# Mutations along a minibinder's interface with a DUF4249 protein

The target was a DUF4249 family protein from an Anaerolineales bacterium.

Target sequence: MKTKTNLWVVIWVLISLSACQSEPEFINHAPPNLVVSMNVFSDDALLANFGCDEIQAPSSFIGGLDPSYPIVVCANQYITGEATEELAAVVESGQFFYYTGGLFGSYVRYIIYQNGEFVLLKTEEDLRKLFAPIESPDESLSYVLAAKNLSAYYSLHYDSAYEYEVDTIEDTYVSAETDGYLVHLFHDQVFGCGPHWISEVDVHVSVDGNIEERSSRQIFRNPDLDDLCVD

Starting minibinder: MSFVERILDELLRIMRRLARKIERFVKSERKDDEEIREAYRKKLEKIERFLEENREKFERRPLYEEVRRRTRRLLEILR

A model of the two together, with the target as the first chain:
Amino acid sequence: MKTKTNLWVVIWVLISLSACQSEPEFINHAPPNLVVSMNVFSDDALLANFGCDEIQAPSSFIGGLDPSYPIVVCANQYITGEATEELAAVVESGQFFYYTGGLFGSYVRYIIYQNGEFVLLKTEEDLRKLFAPIESPDESLSYVLAAKNLSAYYSLHYDSAYEYEVDTIEDTYVSAETDGYLVHLFHDQVFGCGPHWISEVDVHVSVDGNIEERSSRQIFRNPDLDDLCVD
Amino acid sequence: MSFVERILDELLRIMRRLARKIERFVKSERKDDEEIREAYRKKLEKIERFLEENREKFERRPLYEEVRRRTRRLLEILR
């Protein structure tokens, strides 16, 4: 029957139009070759001295901090059931860099080894005193990543599990500006119930070490995880 | 690595840390402190419920059964 043949032609055209929806263009940059030193942090006794629930390796991408010190993460989290006195003090004071979120999120601070002493870093002021002026792309990247719950992503590629909201996705980069740098980073909405968006986030870092978010835009998510609650 | 795989890797790291703390606790002079024991049990039961409630999202990942097995073992140590 010709009507059924015409229906199949319309279905084919509709399928063909959907198949013409292209994947986003991906623009990828070379990741920096950064490393951190942790060789002086061989003993968990530091937990007692600084009130950390856990000592964690930091991202290697904070290895651009200048001056370069051995560094670890001092994390506080609800591992032992009720809040420890140490965790409660950290939360109540507000003296931490960020909360990671997720199922077992951590309040993040750092311990460095400086001139023969272990020093706890608790706030952006502590970072500014030690690591400003910010005078290179690698410093700016590392400085923001130490201070904020943002991620550097490299080698992004299409994944059919994701729904994309944009036509172009650029991975992490740093651009020089008149006063400091613009750092192109990402935020994972990990915590709570879905949707769990990945957003691009542009952050400005001044030479004086002041951090300002300039923009944020949701770029993709996995819709199969929209009903996942991470709490 | 996918979002789901990152969660399982984080849970495995947490399981290893909890195992050390729980093993130390059960060998300590405080091993009969029911408040501490219950605090550990509640954390592990929360992990167990999360894994069970979201089985369909995680069960195809290599680490899912490993994290589940470690959680159950620590709950047995605390009984």

All structures and outcomes described here were predicted by a model, and none was measured in an experiment.

## Around target Leu225, Leu228 and Glu54

The first variant carried Val4Phe, near the start of the binder's first helix, where the valine rested against target Leu225. By the model, it was less likely to bind than the starting design, which remained the parent, the design on which the next mutation was made. The variant could not be placed on the target with confidence, so it is only a guess that the ring was too bulky for this spot.

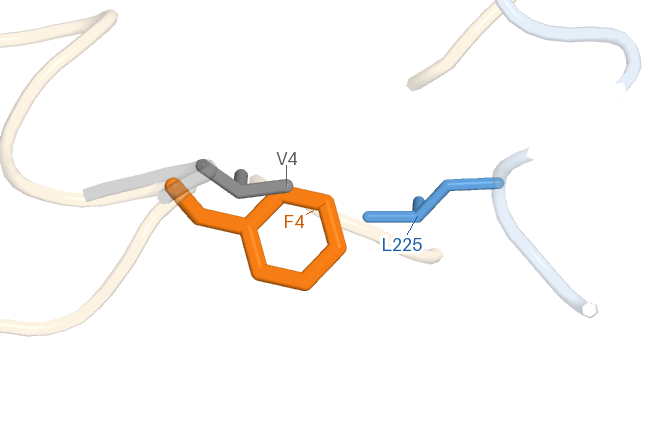
Val4Phe beside target Leu225, with the old side chain in gray, the new one in orange and the target in blue. Only one of the repeated predictions is pictured each time, with dashes for its possible hydrogen bonds; a bond that most other predictions lack is treated as absent in the text.

In the binder's second helix, Asn54Phe replaced a small amide that lay against target Leu228. The predicted likelihood of binding fell. No reliable binding orientation emerged. A phenyl ring is ordinarily a reasonable partner for leucine, but this site may have lacked room for one.

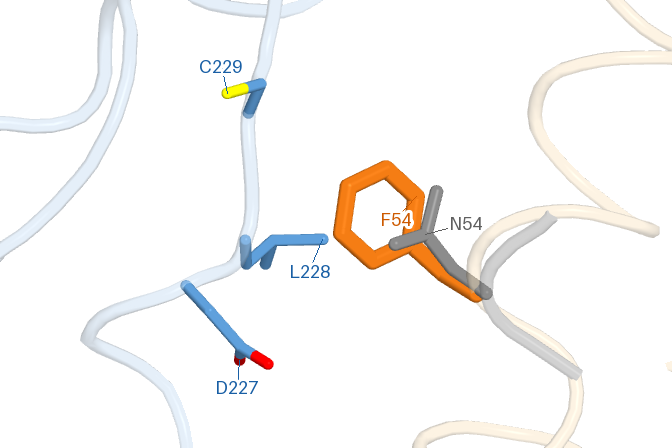
Asn54Phe, laid onto the parent's pose, near target Asp227, Leu228 and Cys229.

Arg17Lys exchanged one positive side chain for another in the first helix, where the arginine formed a salt bridge with target Glu54. The model found this variant about as likely to bind as the parent. Lysine kept both the packing and the salt bridge, so the guanidinium group seemed to offer nothing special.

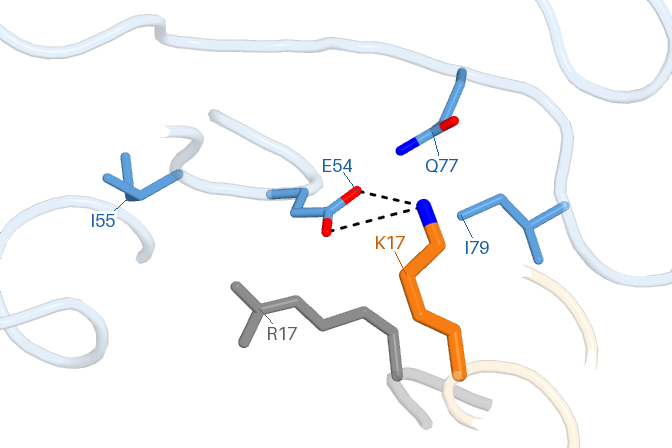
Arg17Lys with target Glu54, Ile55, Gln77 and Ile79.

Asn54Ile put a branched aliphatic residue in place of the asparagine touching target Leu228. Binding became less likely, according to the model, which again produced no trustworthy complex. Isoleucine is much smaller than phenylalanine, so the shape or polarity of asparagine may have mattered as well as its size.

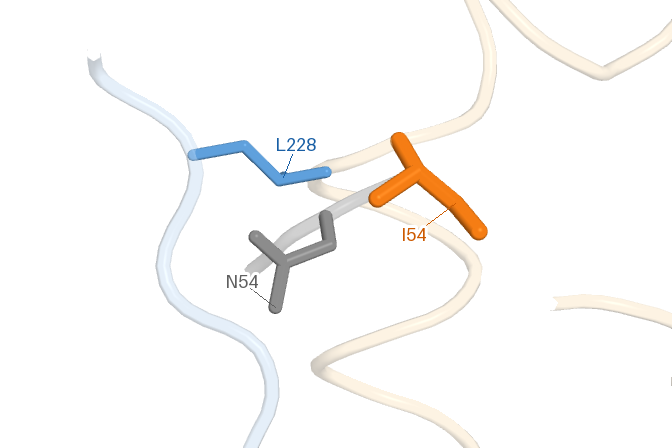
Asn54Ile next to target Leu228.

## The target's C-terminal tail and the surface facing the first helix

Binder Phe50 sat on Leu228 and Val230 in the target's tail, and Phe50Trp enlarged its ring. The modelled chance of binding hardly moved, and the mutation was not kept. Tryptophan covered the same two residues and added a hydrogen bond to the backbone of target Cys229. Other contacts came and went, and the losses, including binder Leu11 against target Leu103, may have offset the gains.

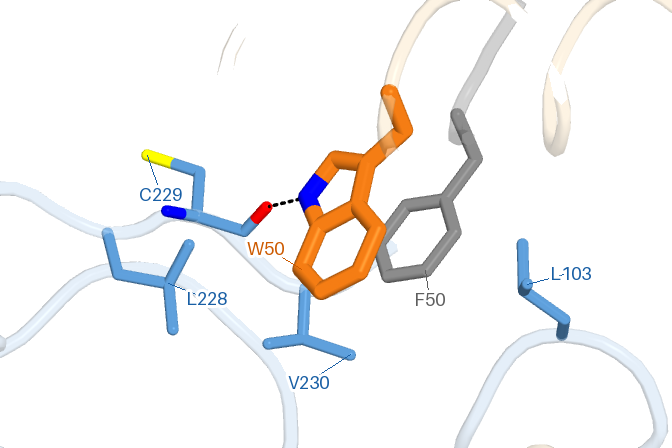
Phe50Trp among target Leu103, Leu228, Cys229 and Val230.

Phe3His introduced a smaller, polar ring where phenylalanine had nestled against target Val190, His196 and Leu225. In the prediction, binding was about as likely as before. Histidine retained all three neighbours and hydrogen-bonded to target Asp188, while its backbone bonded to target Tyr162. Polar groups must shed water to pair up, which could explain why the extra bonds brought no net benefit.

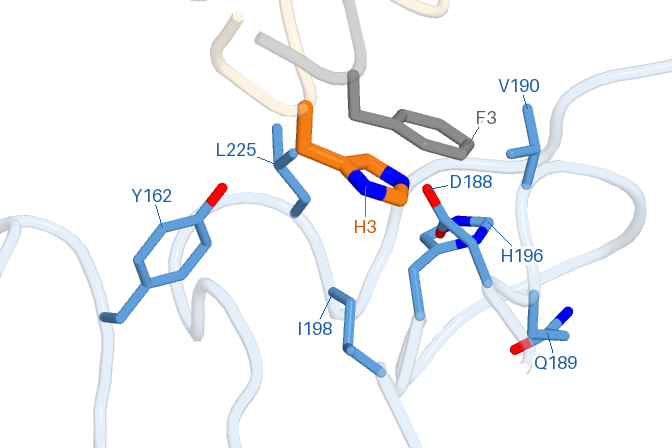
Phe3His with target Tyr162, Asp188, Val190, His196 and Leu225.

Arg13Tyr altered a binder residue that only grazed target Gln56. The model saw no real difference in the likelihood of binding. The tyrosine made a hydrogen bond to target Glu54, and binder Arg6 gained one to target Tyr153, but these apparently added little.

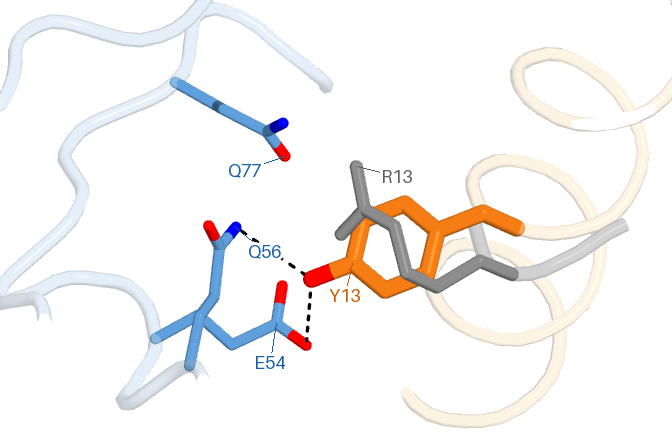
Arg13Tyr near target Glu54, Gln56 and Gln77.

The next variant, Lys46Arg, changed the second-helix lysine that hydrogen-bonded to the backbone of target Asp231. It came out level with the parent in the model. Arginine made the same bond, suggesting that either long, positive donor could serve.

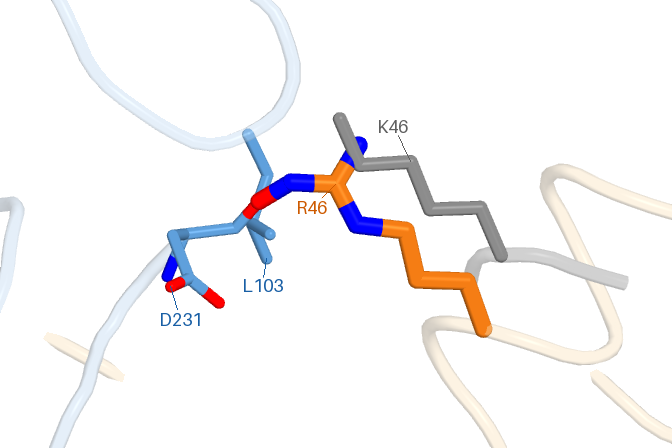
Lys46Arg with target Leu103 and Asp231.

Phe50Ala cut the ring lying on target Leu228 and Val230 back to a methyl group. This variant was predicted to be less likely to bind, and its position on the target was uncertain. Since tryptophan had been tolerated, the likeliest reading was that this hydrophobic patch needed a large side chain to cover it.

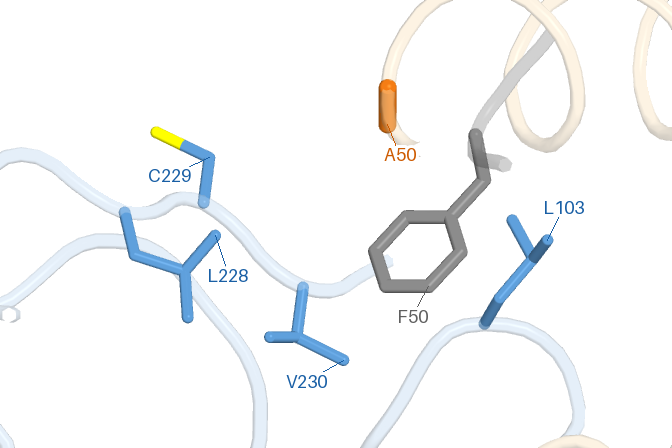
Phe50Ala opposite target Leu103, Leu228, Cys229 and Val230.

Arg17Glu reversed the binder's charge in the salt bridge with target Glu54. By the model, the odds of binding were essentially unchanged, so the starting design was still the parent. The glutamate touched target Glu54 and Ile79 despite bringing two negative charges close together. Taken with the lysine result, this suggested that the salt bridge was worth little.

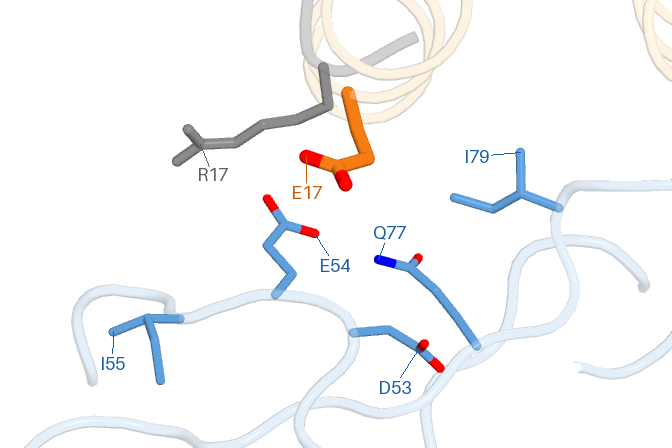
Arg17Glu with target Asp53, Glu54, Gln77 and Ile79.

## Along the binder's first helix

Val4Ser placed a small hydroxyl side chain where valine had met target Leu225. The model judged this variant far more likely to bind, and it became the parent. The binder shifted on the target, and the backbone of its Ser4 hydrogen-bonded to target Tyr162. Binder Phe3 left target Val190 and Leu225 for Tyr162 and Phe220, while binder Arg6 settled against target Tyr153.

Because the new bond came from the backbone, the hydroxyl was probably not the whole explanation. A smaller, less greasy residue may have freed the helix tip to sit among the target's aromatic rings, an idea consistent with the earlier result for phenylalanine.

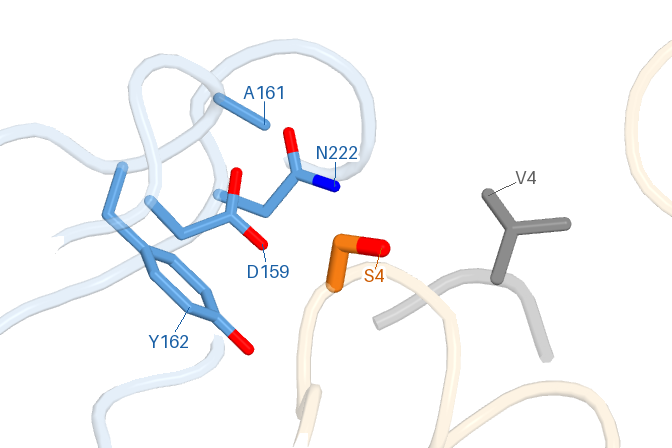
Val4Ser, with the old binder laid onto the new pose, near target Asp159, Ala161, Tyr162 and Asn222.

On this serine-bearing parent, Arg17Met removed the charge from a side chain that touched target Gln56 and paired with Glu54. Predicted binding became more likely, and the mutation was carried forward. Methionine lay across target Asp53, Glu54, Ala75, Asn76 and Gln77, although binder Ser4 lost its backbone bond to target Tyr162. A flexible, neutral chain plausibly fitted this surface more closely than a charged one. That agreed with the indifference to charge seen with lysine and glutamate, though both had been tried before the binder shifted.

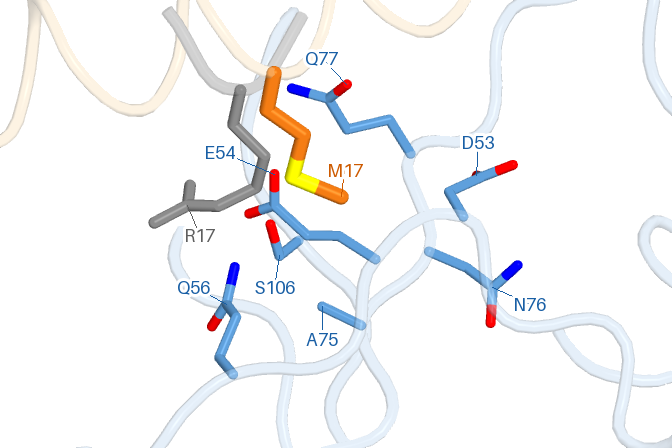
Arg17Met with target Asp53, Glu54, Gln56, Ala75, Asn76 and Gln77.

One helical turn further on, Lys21Tyr replaced a lysine that formed salt bridges with target Asp53 and Glu82 and a hydrogen bond to the backbone of target Gln77. The variant was far less likely to bind in the model's estimate. Tyrosine made none of those interactions and leaned on target Ile79 instead, and binder Met17 lost touch with target Glu54 and Ala75. The lysine's ammonium group had apparently tied three parts of the target to the binder in a way that a neutral ring could not.

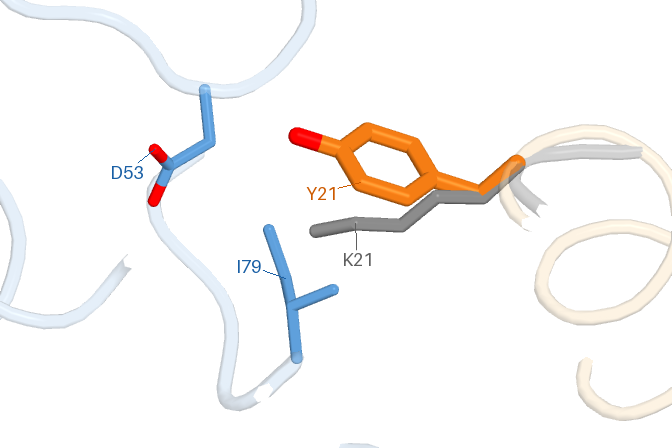
Lys21Tyr, with the old binder laid onto the new pose, beside target Asp53 and Ile79.

## The second helix and the target's hydrophobic loops

Lys43His changed a binder lysine that lay against target Ile79 and Phe104. The modelled likelihood of binding rose, and this mutation joined Val4Ser and Arg17Met in the parent. Histidine kept both contacts and reached target Leu103, which binder Lys46 now touched too. The old lysine had formed no salt bridge with the target, so a compact, mostly neutral ring probably suited these nonpolar neighbours better.

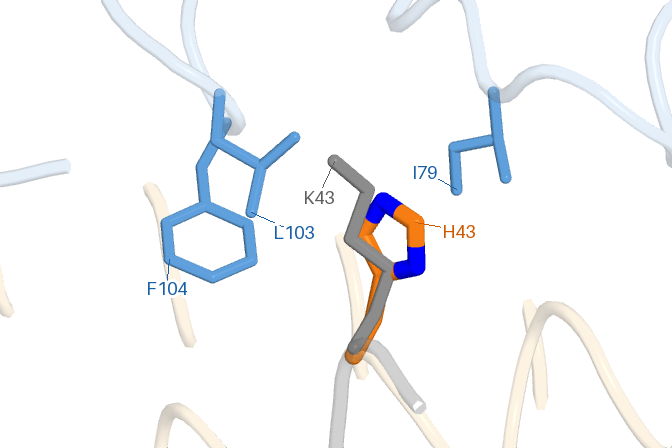
Lys43His with target Ile79, Leu103 and Phe104.

Asn54Gln lengthened the side chain against target Leu228 by one methylene while preserving its amide. The model rated the result far less likely to bind. Glutamine found no consistent partner and the binder moved, bringing its Glu10 onto target Val190 and Phe191 and taking its Leu11 off Val190. Polarity alone was evidently insufficient. With three different replacements all disfavored, the particular geometry of asparagine seemed important, although its modest contact did not explain why.

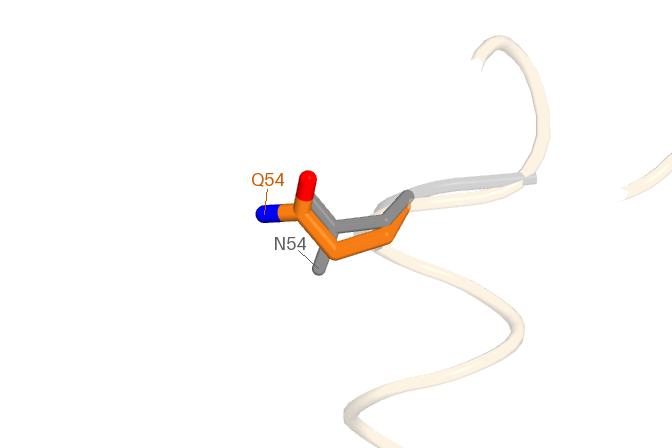
Asn54Gln, with the old binder laid onto the new pose and no target residue near enough to draw.

## The first helix between target His196 and Asp53

Ile7Leu swapped isomers at a binder position that only brushed target Gln189, Val190, His196 and Leu225. Binding was predicted to be neither more nor less likely, and isoleucine stayed. Leucine rested against target His196, presumably too small a change in packing to matter.

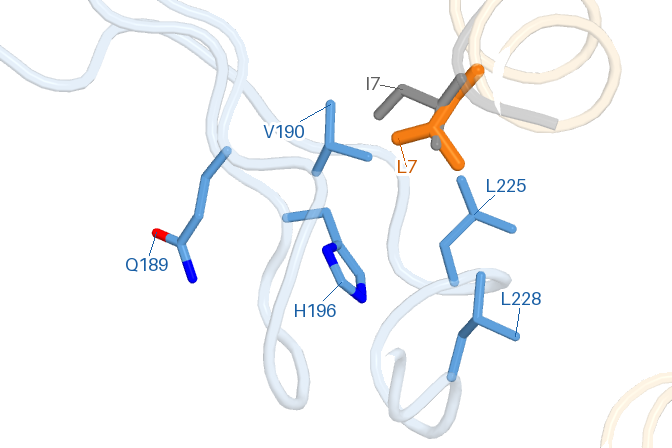
Ile7Leu among target Gln189, Val190, His196, Leu225 and Leu228.

Arg24Glu reversed the charge of a binder arginine that hydrogen-bonded to the backbone of target Asp53. The computed likelihood of binding dropped sharply. Glutamate made no lasting contact with the target, and the losses spread, with binder Leu18 and His43 both coming away from target Phe104. A carboxylate cannot donate the bond that arginine had made, and it was probably also repelled by this acidic stretch of the target.

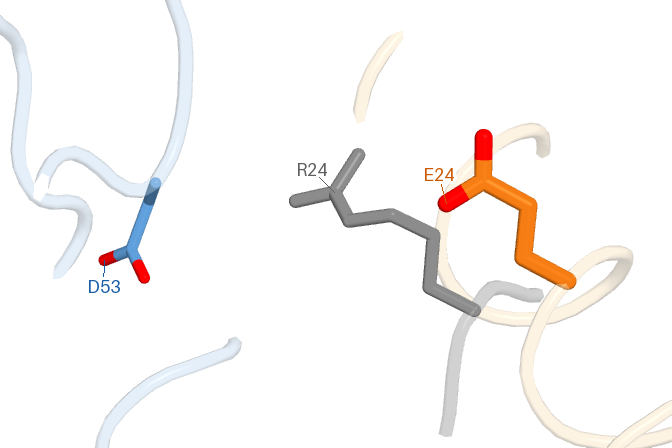
Arg24Glu near target Asp53.

Lys21Trp set an indole in place of the lysine linking target Asp53, Glu82 and the Gln77 backbone. By the model, this variant was far less likely to bind than the parent. There was no dependable complex to inspect, but the parallel with tyrosine pointed to the lost charge, the added bulk or both.

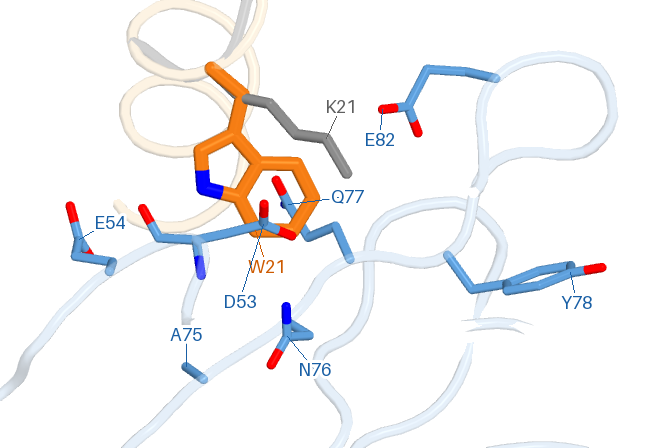
Lys21Trp, laid onto the parent's pose, with target Asp53, Glu54, Gln77, Tyr78 and Glu82.

## The interface as a whole

The best design was Val4Ser + Arg17Met + Lys43His. The model placed it on the target with confidence and found it far more likely to bind than the starting design.

Final sequence: MSFSERILDELLRIMRMLARKIERFVKSERKDDEEIREAYRKHLEKIERFLEENREKFERRPLYEEVRRRTRRLLEILR

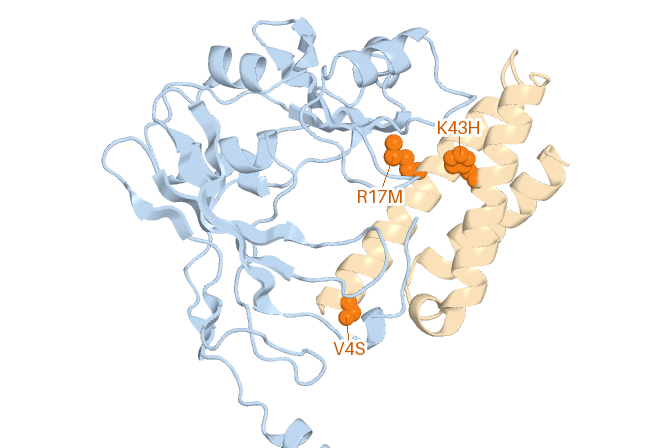
The final complex, with the target in pale blue, the binder in pale orange and the side chains from Val4Ser + Arg17Met + Lys43His as orange spheres.

The predictions favored a binder that covered two hydrophobic regions of the target. Over target Ile79, Leu103 and Phe104 lay binder Ile14, Leu18, Tyr40, His43 and Ile47, with histidine preferred to lysine at 43; the other four were never mutated, so their roles rest on modelled contacts alone. Against target Leu228 and Val230, the model favored a large side chain at binder position 50, either phenylalanine or tryptophan, with asparagine kept at 54.

Along the binder's first helix, the predictions favored a small polar residue at 4, beside a ring at 3 that could reach target Tyr162 and Phe220. They preferred neutral, flexible methionine at binder position 17, followed by positive hydrogen-bond donors at 21 and 24, facing the acidic region around target Asp53.

The changes to avoid, by the model, were a bulky ring at binder position 4 or 21, an acid at 24, a very small residue at 50, and even a conservative replacement at 54. Extra hydrogen bonds at 3, 13 and 50 brought no predicted gain. Charged residues had to be judged individually: the lone salt bridge from binder position 17 was expendable, whereas the predictions strongly favored keeping Lys21 and its network of partners.